Side-chain requirements of a minibinder against a Bacillota acyl-CoA hydrolase

An accessible β-strand offers backbone hydrogen bonds to almost any extended peptide, so a binder must find its specificity in the surrounding side chains. At this site on an acyl-CoA hydrolase from Bacillota, those side chains mixed charged, aliphatic and aromatic groups, with a helix and several loops close by. All structures and binding effects described here were computed, and none was measured.

Target sequence: MTFRKPSKNYETKMRIRMSSKDVFYGGGVVNGSRSIRLMGDVAERLMIMTEGNEGKCIEYEMIRLYNPIFAGDYLEMVGRIIGEDGSKKKIQCRTFKIATNPKIENQPSAIDVLEEPILCTEFIGTYDSVQ

Starting binder, 68 residues: RPLFDISRVLFLGDAMIAEYYKDGEKVTIKIYRDSSGKLRVKVNGEERELEDRLFDFLVNLAKDHLFR

Computed backbone of the complex, before any changes:
């Protein structure tokens, strides 16, 4: 596959809060595959915007999990098309933690907006609109 | 330091093939559906168990893709 620079700069974002229902491990830890699925939703949106269908991921050339995600975390997933080859798009997605619940005993609804977003997960994947 | 650093994942038919490096050596993991529909895992061509969290991650990734 030989990817060229995209003709236009396509980028999209999604924000979501991690609930206790998302917990998979002890200590309130969410399974990292959850963020991959959510970034997949962002990538599929980019495919719809450019190809008219959500496509299918045929390959990842990189998946990295940098930091754990916990219940109460507020996440922002950002995706962008970084390459094109016919029906195929190379898409980079990143998940950032932008706020969290500080777990103050008498303030269960408190939110701690992080000074700088924390990179939690990232992939570079090839999505193909032709199955 | 990434908690997981997977250098490649390829989807071919009813299989997912993942690659990562451990101590400088490539580990190849194949997750596929056998003829009875059961998910099977091979590590470097041999059936083995992975560490719990990496196994869970890769199995969930395979299920999400192969059953869509």
């Amino acid at each position: 596959m030989t990817f060229r620079k995209p003709s236009k700069n396509y980028e999209t974002k999604m924000r979501i809060r991690m609930s206790s229902k998302d917990v998979f491990y002890g200590g309130g830890v969410v399974n990292g595959s959850r963020s991959i699925r959510l970034m997949g939703d962002v990538a599929e949106r980019l495919m719809i915007m450019t190809e008219g269908n959500e496509g299918k991921c045929i390959e990842y050339e990189m998946i990295r999990l940098y930091n754990p995600i916990f219940a109460g975390d507020y996440l922002e997933m950002v995706g962008r098309i970084i390459g094109e080859d016919g029906s195929k798009k190379k898409i980079q997605c990143r998940t950032f933690k932008i706020a969290t619940n500080p777990k103050i005993e008498n303030q269960p609804s408190a939110i701690d907006v992080l000074e700088e977003p924390i990179l939690c997960t990232e992939f570079i994947g090839t999505y193909d609109s032709v199955q | 330091r990434p908690l997981f650093d997977i250098s490649r994942v390829l989807f071919l038919g009813d299989a997912m093939i993942a690659e990562y490096y451990k101590d400088g050596e490539k580990v190849t993991i194949k997750i596929y559906r056998d003829s009875s529909g059961k998910l099977r895992v091979k590590v470097n061509g041999e059936e083995r168990e992975l560490e719990d969290r990496l196994f869970d991650f890769l199995v969930n990734l395979a299920k999400d893709h192969l059953f869509r």

In the starting model, the binder's first strand paired with the target strand spanning Cys57 to Leu65, while its helix lay against target Phe24, Tyr25 and the helical stretch from Gly32 to Arg37. Each design was made from, and compared with, the parent sequence, meaning the best one available at that point. All changes were made in the binder.

1. With Ser7 changed to Phe and Arg8 to Gln, predicted engagement of the target waned. Both sat in the binder's pairing strand. Arg8 had formed a salt bridge with target Glu59, which neutral Gln could not reproduce, and Phe7 only grazed target Glu61. The lost charge pair may have contributed, but the changes were not separated. The parent was retained.

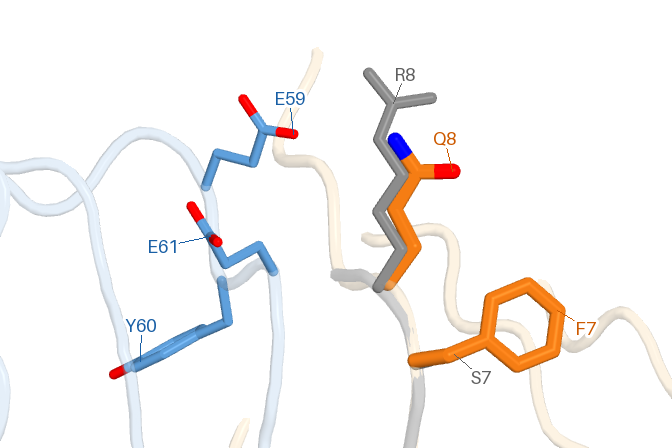
Arg8 to Gln and Ser7 to Phe near target Glu59, Tyr60 and Glu61, with old side chains gray, new ones orange and target residues blue. In every panel, a dashed line is a polar contact in that particular model; only those that persist from model to model count as bonds in the text.

2. Where Asp64 was changed to Gln, modelled affinity was essentially preserved. This helix position gave up its salt bridge with target Arg37, but Gln still rested against that arginine and hydrogen-bonded to the backbone of target Ser33. The charge pair appeared dispensable, and the parent stood.

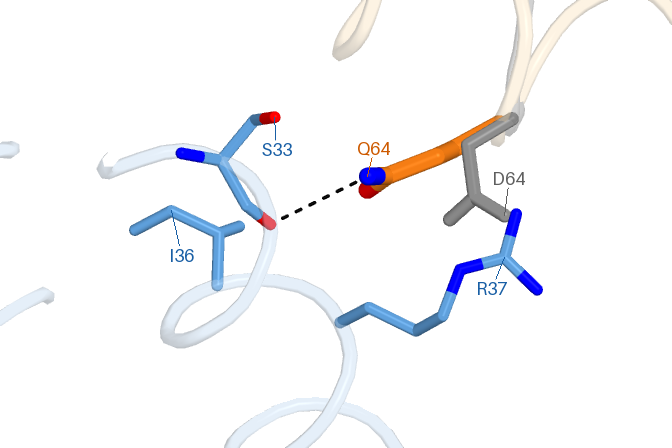
Asp64 to Gln beside target Ser33, Ile36 and Arg37.

3. Changing Pro2 to Glu and Arg8 to Phe rendered the binder far less potent in prediction. Pro2, in the loop before the strand, had lain against target Arg64 and Tyr66, and Arg8 had paired with target Glu59. The variant could not be placed reliably, leaving the responsible change unidentified, and was discarded.

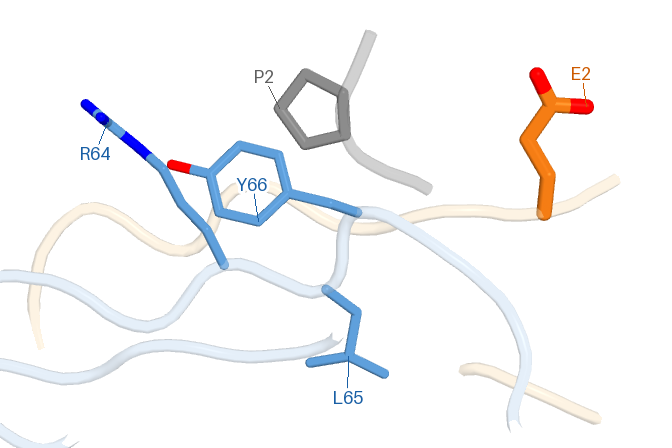
Pro2 to Glu, overlaid on the parent's pose, with target Arg64, Leu65 and Tyr66.

4. Computed engagement by the Val9 to Tyr variant fell sharply. Tyr kept this strand position's backbone hydrogen bond and packing with target Tyr60 and also reached target Ile63, but binder Phe11 lost its backbone bond to target Ile58. The bulky ring may have prised the strands apart. Val9 was kept.

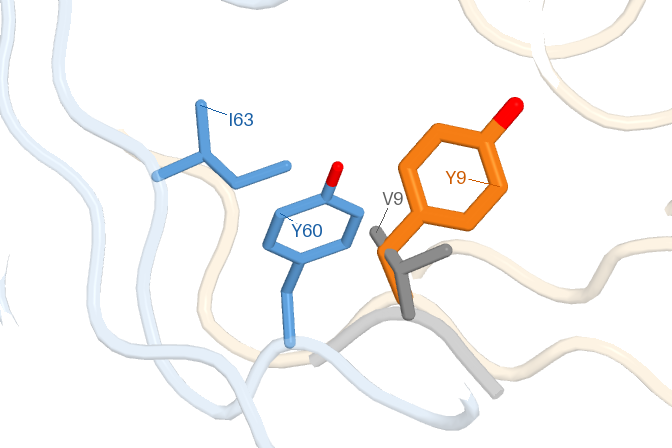
Val9 to Tyr next to target Tyr60 and Ile63.

5. Where Arg8 became Ala and Arg53 became Gln, predicted affinity held roughly level. Gln53, in the helix, still leaned on target Tyr25, but Ala8 forfeited the salt bridge with target Glu59. Binder Asp56 and Asp64 also lost their polar links to target Tyr25 and Arg37. These interactions seemed expendable in this combination, which was not adopted.

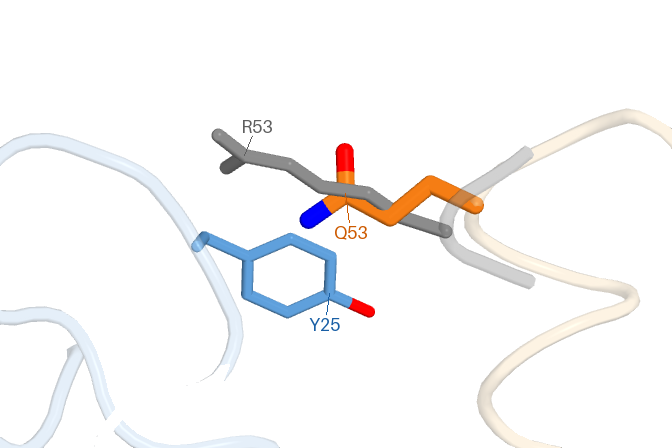
Arg53 to Gln alongside target Tyr25.

6. Val9 to Met with Arg53 to Phe left the binder about equally potent in the model. Phe53 took over the packing against target Tyr25. Met9 reached target Tyr60 and Ile63, as Tyr had, yet the backbone bond at binder Phe11 survived, suggesting that a flexible chain could fit where a rigid ring could not. The parent was unchanged.

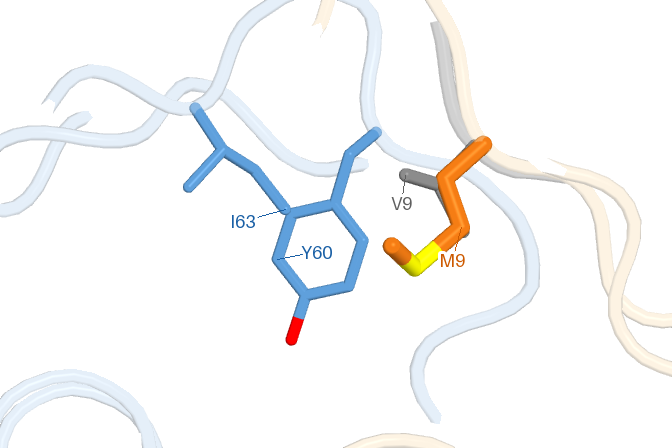
Val9 to Met with target Tyr60 and Ile63.

7. Predicted engagement by the Phe4 to Ile variant intensified. Ile preserved both the backbone hydrogen bond and the packing with target Leu65. Elsewhere, binder His65 gained a hydrogen bond and packing with target Tyr60, while binder Arg53 left target Tyr25. The His65 contacts had also appeared in designs 1 and 6, so they did not explain the gain alone; the preference of β-branched residues for strands may have helped. This design became the parent sequence.

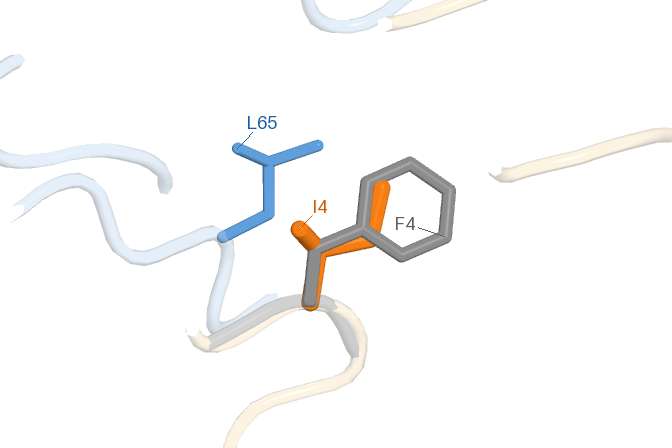
Phe4 to Ile against target Leu65.

8. Where Pro2 was changed to Trp and Val9 to Tyr, modelled affinity dropped steeply. No dependable complex emerged to show what became of their contacts with target Arg64, Tyr66 and Tyr60. Since Tyr9 had been damaging alone, little could be concluded about Trp2. Neither change was kept.

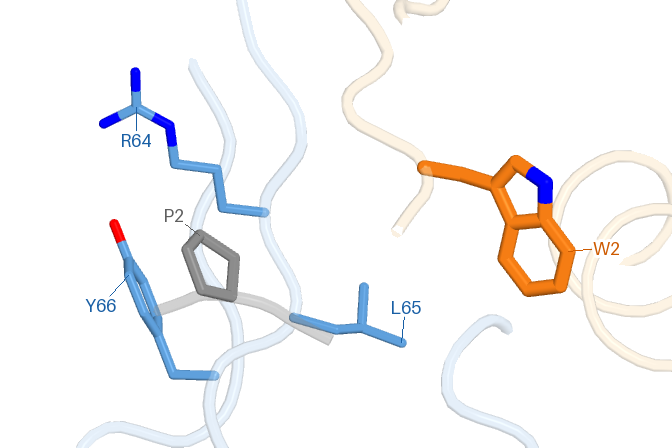
Pro2 to Trp, superposed on the parent's pose, near target Arg64, Leu65 and Tyr66.

9. Asp56 to Asn left predicted potency much as it was. In this parent, the helix residue only brushed target Tyr25 and Asn31, and its neutral counterpart brushed Tyr25. Removing so loosely engaged a charge apparently cost little, and the parent remained.

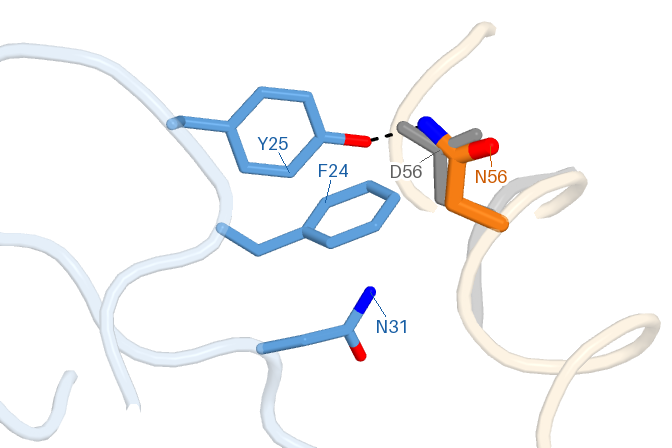
Asp56 to Asn near target Phe24, Tyr25 and Asn31.

10. With Ser35 changed to Lys and Asp56 to Ser, computed engagement persisted almost unchanged. Binder position 35 lay in a loop and made no lasting contact with either side chain. Ser56 settled against target Phe24 and hydrogen-bonded to target Asn31, but these new contacts brought no evident advantage, and the pair was set aside.

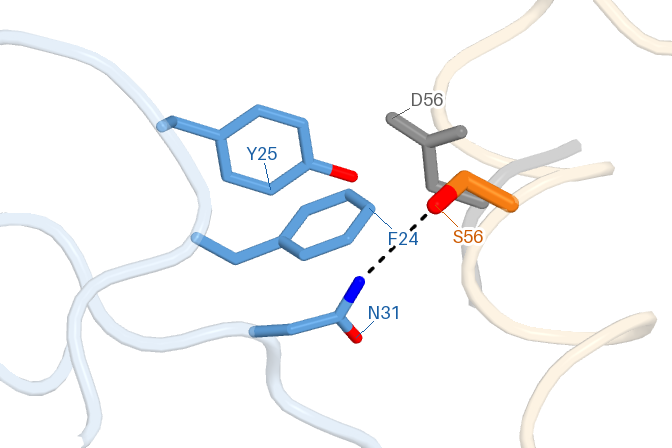
Asp56 to Ser among target Phe24, Tyr25 and Asn31.

11. Where Arg8 became Ala and Asp56 became Glu, predicted affinity slipped. The longer Glu56 packed against target Tyr25 and hydrogen-bonded to it, while Ala8 surrendered the salt bridge with target Glu59. Because Ala8 had been tolerated in design 5, the cost could have come from Glu56, the combination or the different parent. The design went no further.

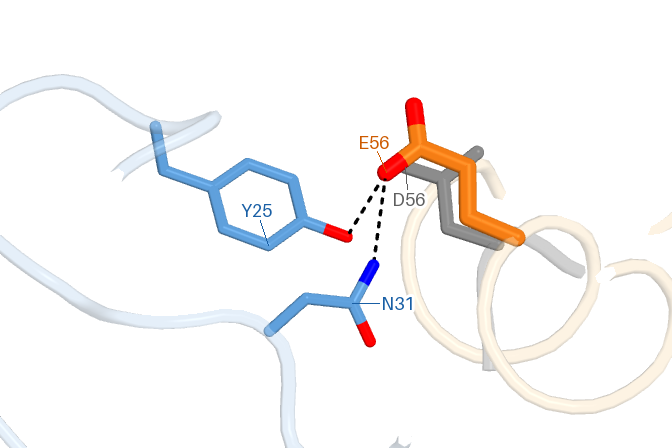
Asp56 to Glu beside target Tyr25 and Asn31.

12. Asn60 to Tyr with Arg68 to Lys yielded a binder of similar modelled potency. In the helix, Asn60 had only skimmed target Asn31 and Ser33, whereas the new ring packed against target Phe24. At the binder's C-terminus, Lys did not maintain the arginine's salt bridge with target Glu44. The effects may have cancelled or both been small. The parent was kept.

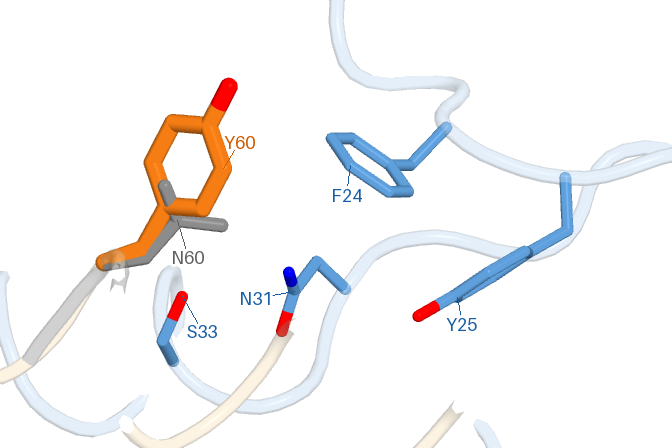
Asn60 to Tyr with target Phe24, Tyr25, Asn31 and Ser33.

13. With Leu3 changed to Phe and Arg48 to Lys, predicted engagement strengthened. At the start of the binder's strand, Phe3 retained the backbone bond to target Leu65 and the packing against Leu65, Tyr66 and Asn67, and extended to target Pro68. Aromatic rings often pack well against proline, and binder loop position 48 had no steady contact before or after. Phe3 was thus the likelier cause, although it was not tested alone. Both changes entered the parent sequence.

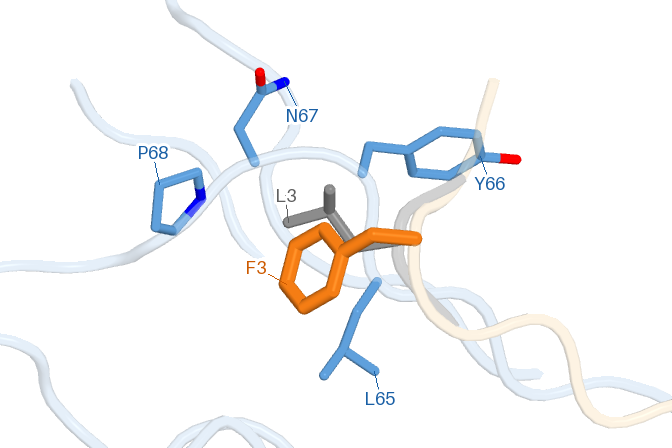
Leu3 to Phe along target Leu65, Tyr66, Asn67 and Pro68.

14. Where Phe57 was changed to Tyr, computed affinity declined. From the binder's helix, Phe57 had nestled among target Gly32, Ser33, Ile36, Ile63 and Leu65. Tyr gained contact with target Asn31 but lost both isoleucines, as though its hydroxyl had turned the ring away from this nonpolar surface. A new hydrogen bond from binder Asn60 to target Ser33 did not compensate, and Phe57 stayed.

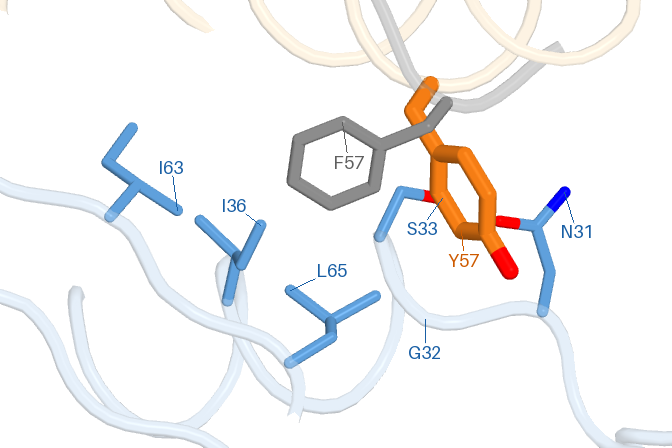
Phe57 to Tyr amid target Asn31, Gly32, Ser33, Ile36, Ile63 and Leu65.

15. Val9 to Asp with Leu61 to Met made the binder much less potent in prediction. Val9 had packed against target Tyr60, and Leu61, in the helix, against target Ile36; the variant had no trustworthy binding arrangement. Asp, charged and poorly suited to strands, seemed the more disruptive change, although Met61 could not be excluded. Both were dropped.

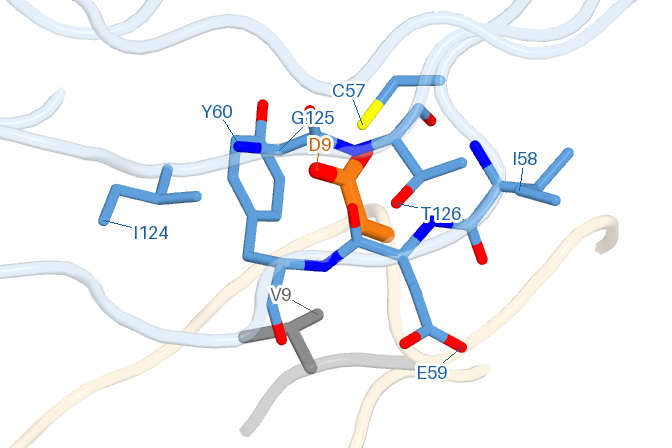
Val9 to Asp, laid onto the parent's pose, with target Cys57 through Tyr60 and Ile124 through Thr126.

16. With Leu10 changed to Asn and His65 to Ile, modelled engagement stayed about the same. Strand residue 10 lost its packing against target Glu59, and helix residue 65 its hydrogen bond and packing with target Tyr60. Binder Phe11 also lost its backbone bond to target Ile58, so that loss alone was unlikely to account for design 4. The contacts did not explain this tolerance, and the parent was retained.

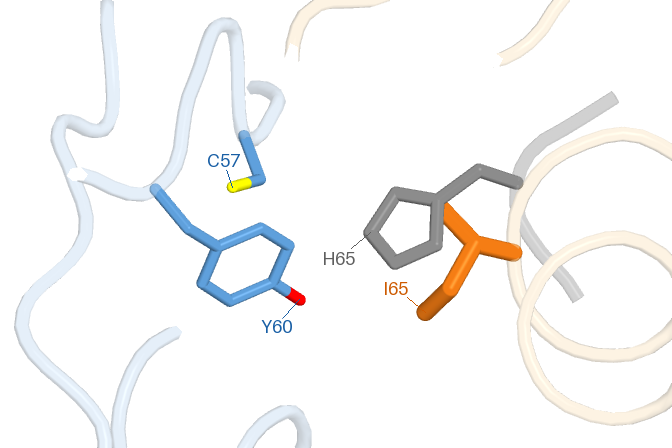
His65 to Ile near target Cys57 and Tyr60.

17. Where Asp64 became Asn, predicted affinity was largely preserved. The amide lost the salt bridge with target Arg37 and made only glancing contact with it and target Ser33. As in design 2, this helix position did not appear to need a charge. The change was not carried forward.

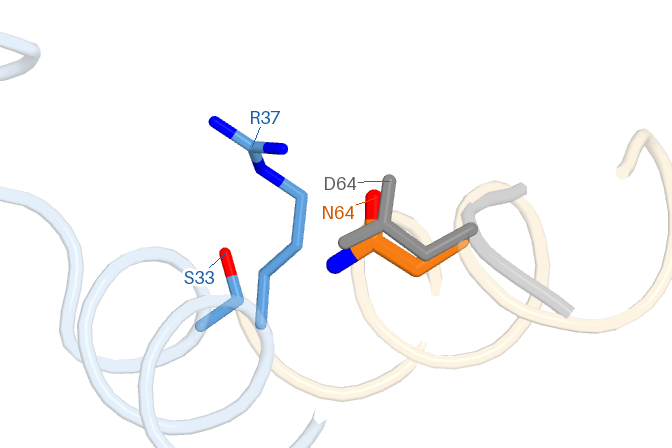
Asp64 to Asn next to target Ser33 and Arg37.

18. Val9 to Tyr, made alone in the current parent, rendered the binder far less potent in the model. Valine had sat against target Tyr60, but no convincing complex was obtained with the ring in its place. This agreed with design 4 and suggested that room was limited here. Val9 remained.

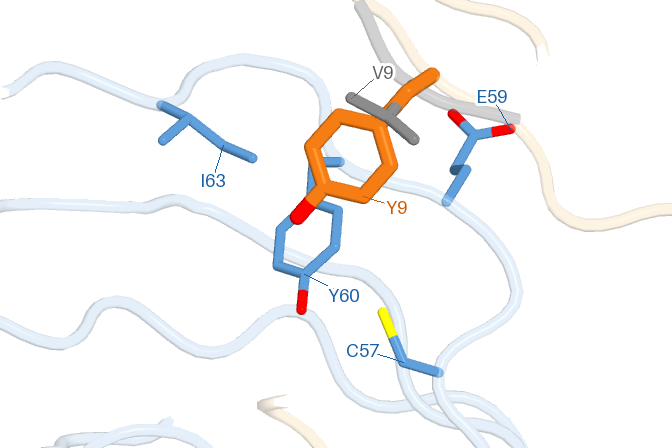
Val9 to Tyr, overlaid on the parent's pose, with target Cys57, Glu59, Tyr60 and Ile63.

19. Computed engagement by the Asp56 to Ser variant persisted at about the parent's level. In this parent, Asp56 had packed against target Phe24 and hydrogen-bonded to target Tyr25. Ser bonded to target Asn31 instead, and binder Asn60 gained a bond to target Ser33. The polar contacts here seemed interchangeable, and the parent stood.

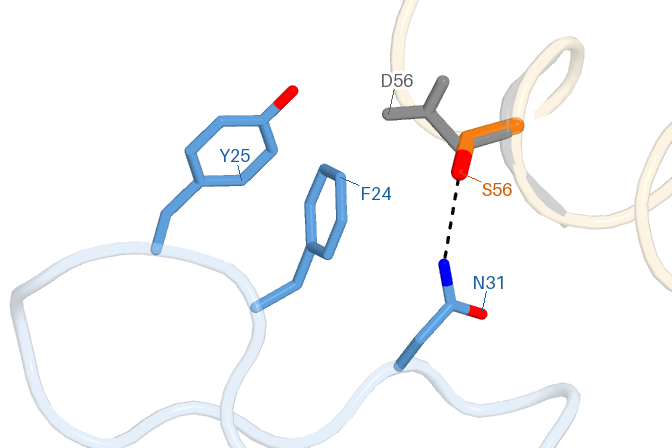
Asp56 to Ser beside target Phe24, Tyr25 and Asn31.

The best sequence overall was design 13, which carried Leu3 to Phe, Phe4 to Ile and Arg48 to Lys. It was predicted to bind far better than the starting binder, and its interface was modelled with confidence.

Final sequence: RPFIDISRVLFLGDAMIAEYYKDGEKVTIKIYRDSSGKLRVKVNGEEKELEDRLFDFLVNLAKDHLFR

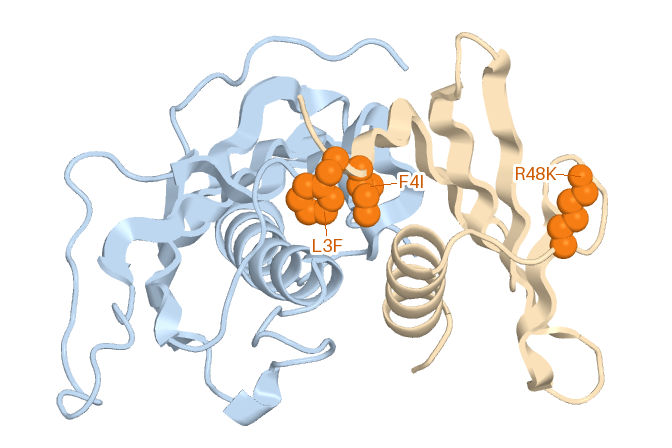
The whole final complex, with the target pale blue, the binder pale orange and the side chains that differ from the start as orange spheres.

The predictions favored a binder whose strand paired with target Ile58, Tyr60, Ile63 and Leu65 and carried well-fitted nonpolar side chains. These included Ile at binder position 4 against target Leu65, probably an aromatic ring at position 3 reaching target Pro68, and Val at position 9 against target Tyr60, where Met was also tolerated in a paired change. From the helix, they favored Phe at position 57, covering target Ile36, Ile63 and Leu65. Binder Ile6 and Phe11 also lined the interface but were never varied.

The polar margins were more permissive in the models: binder position 56 accepted Asp, Asn or Ser, and position 64 accepted Asp, Asn or Gln. Pro2 and Arg8 were reasonable to retain, although neither was changed alone and Arg8 was once lost without penalty. The predictions argued against a hydroxyl on the ring at position 57 and, most strongly, against Tyr at position 9, where Asp was probably also unsuitable.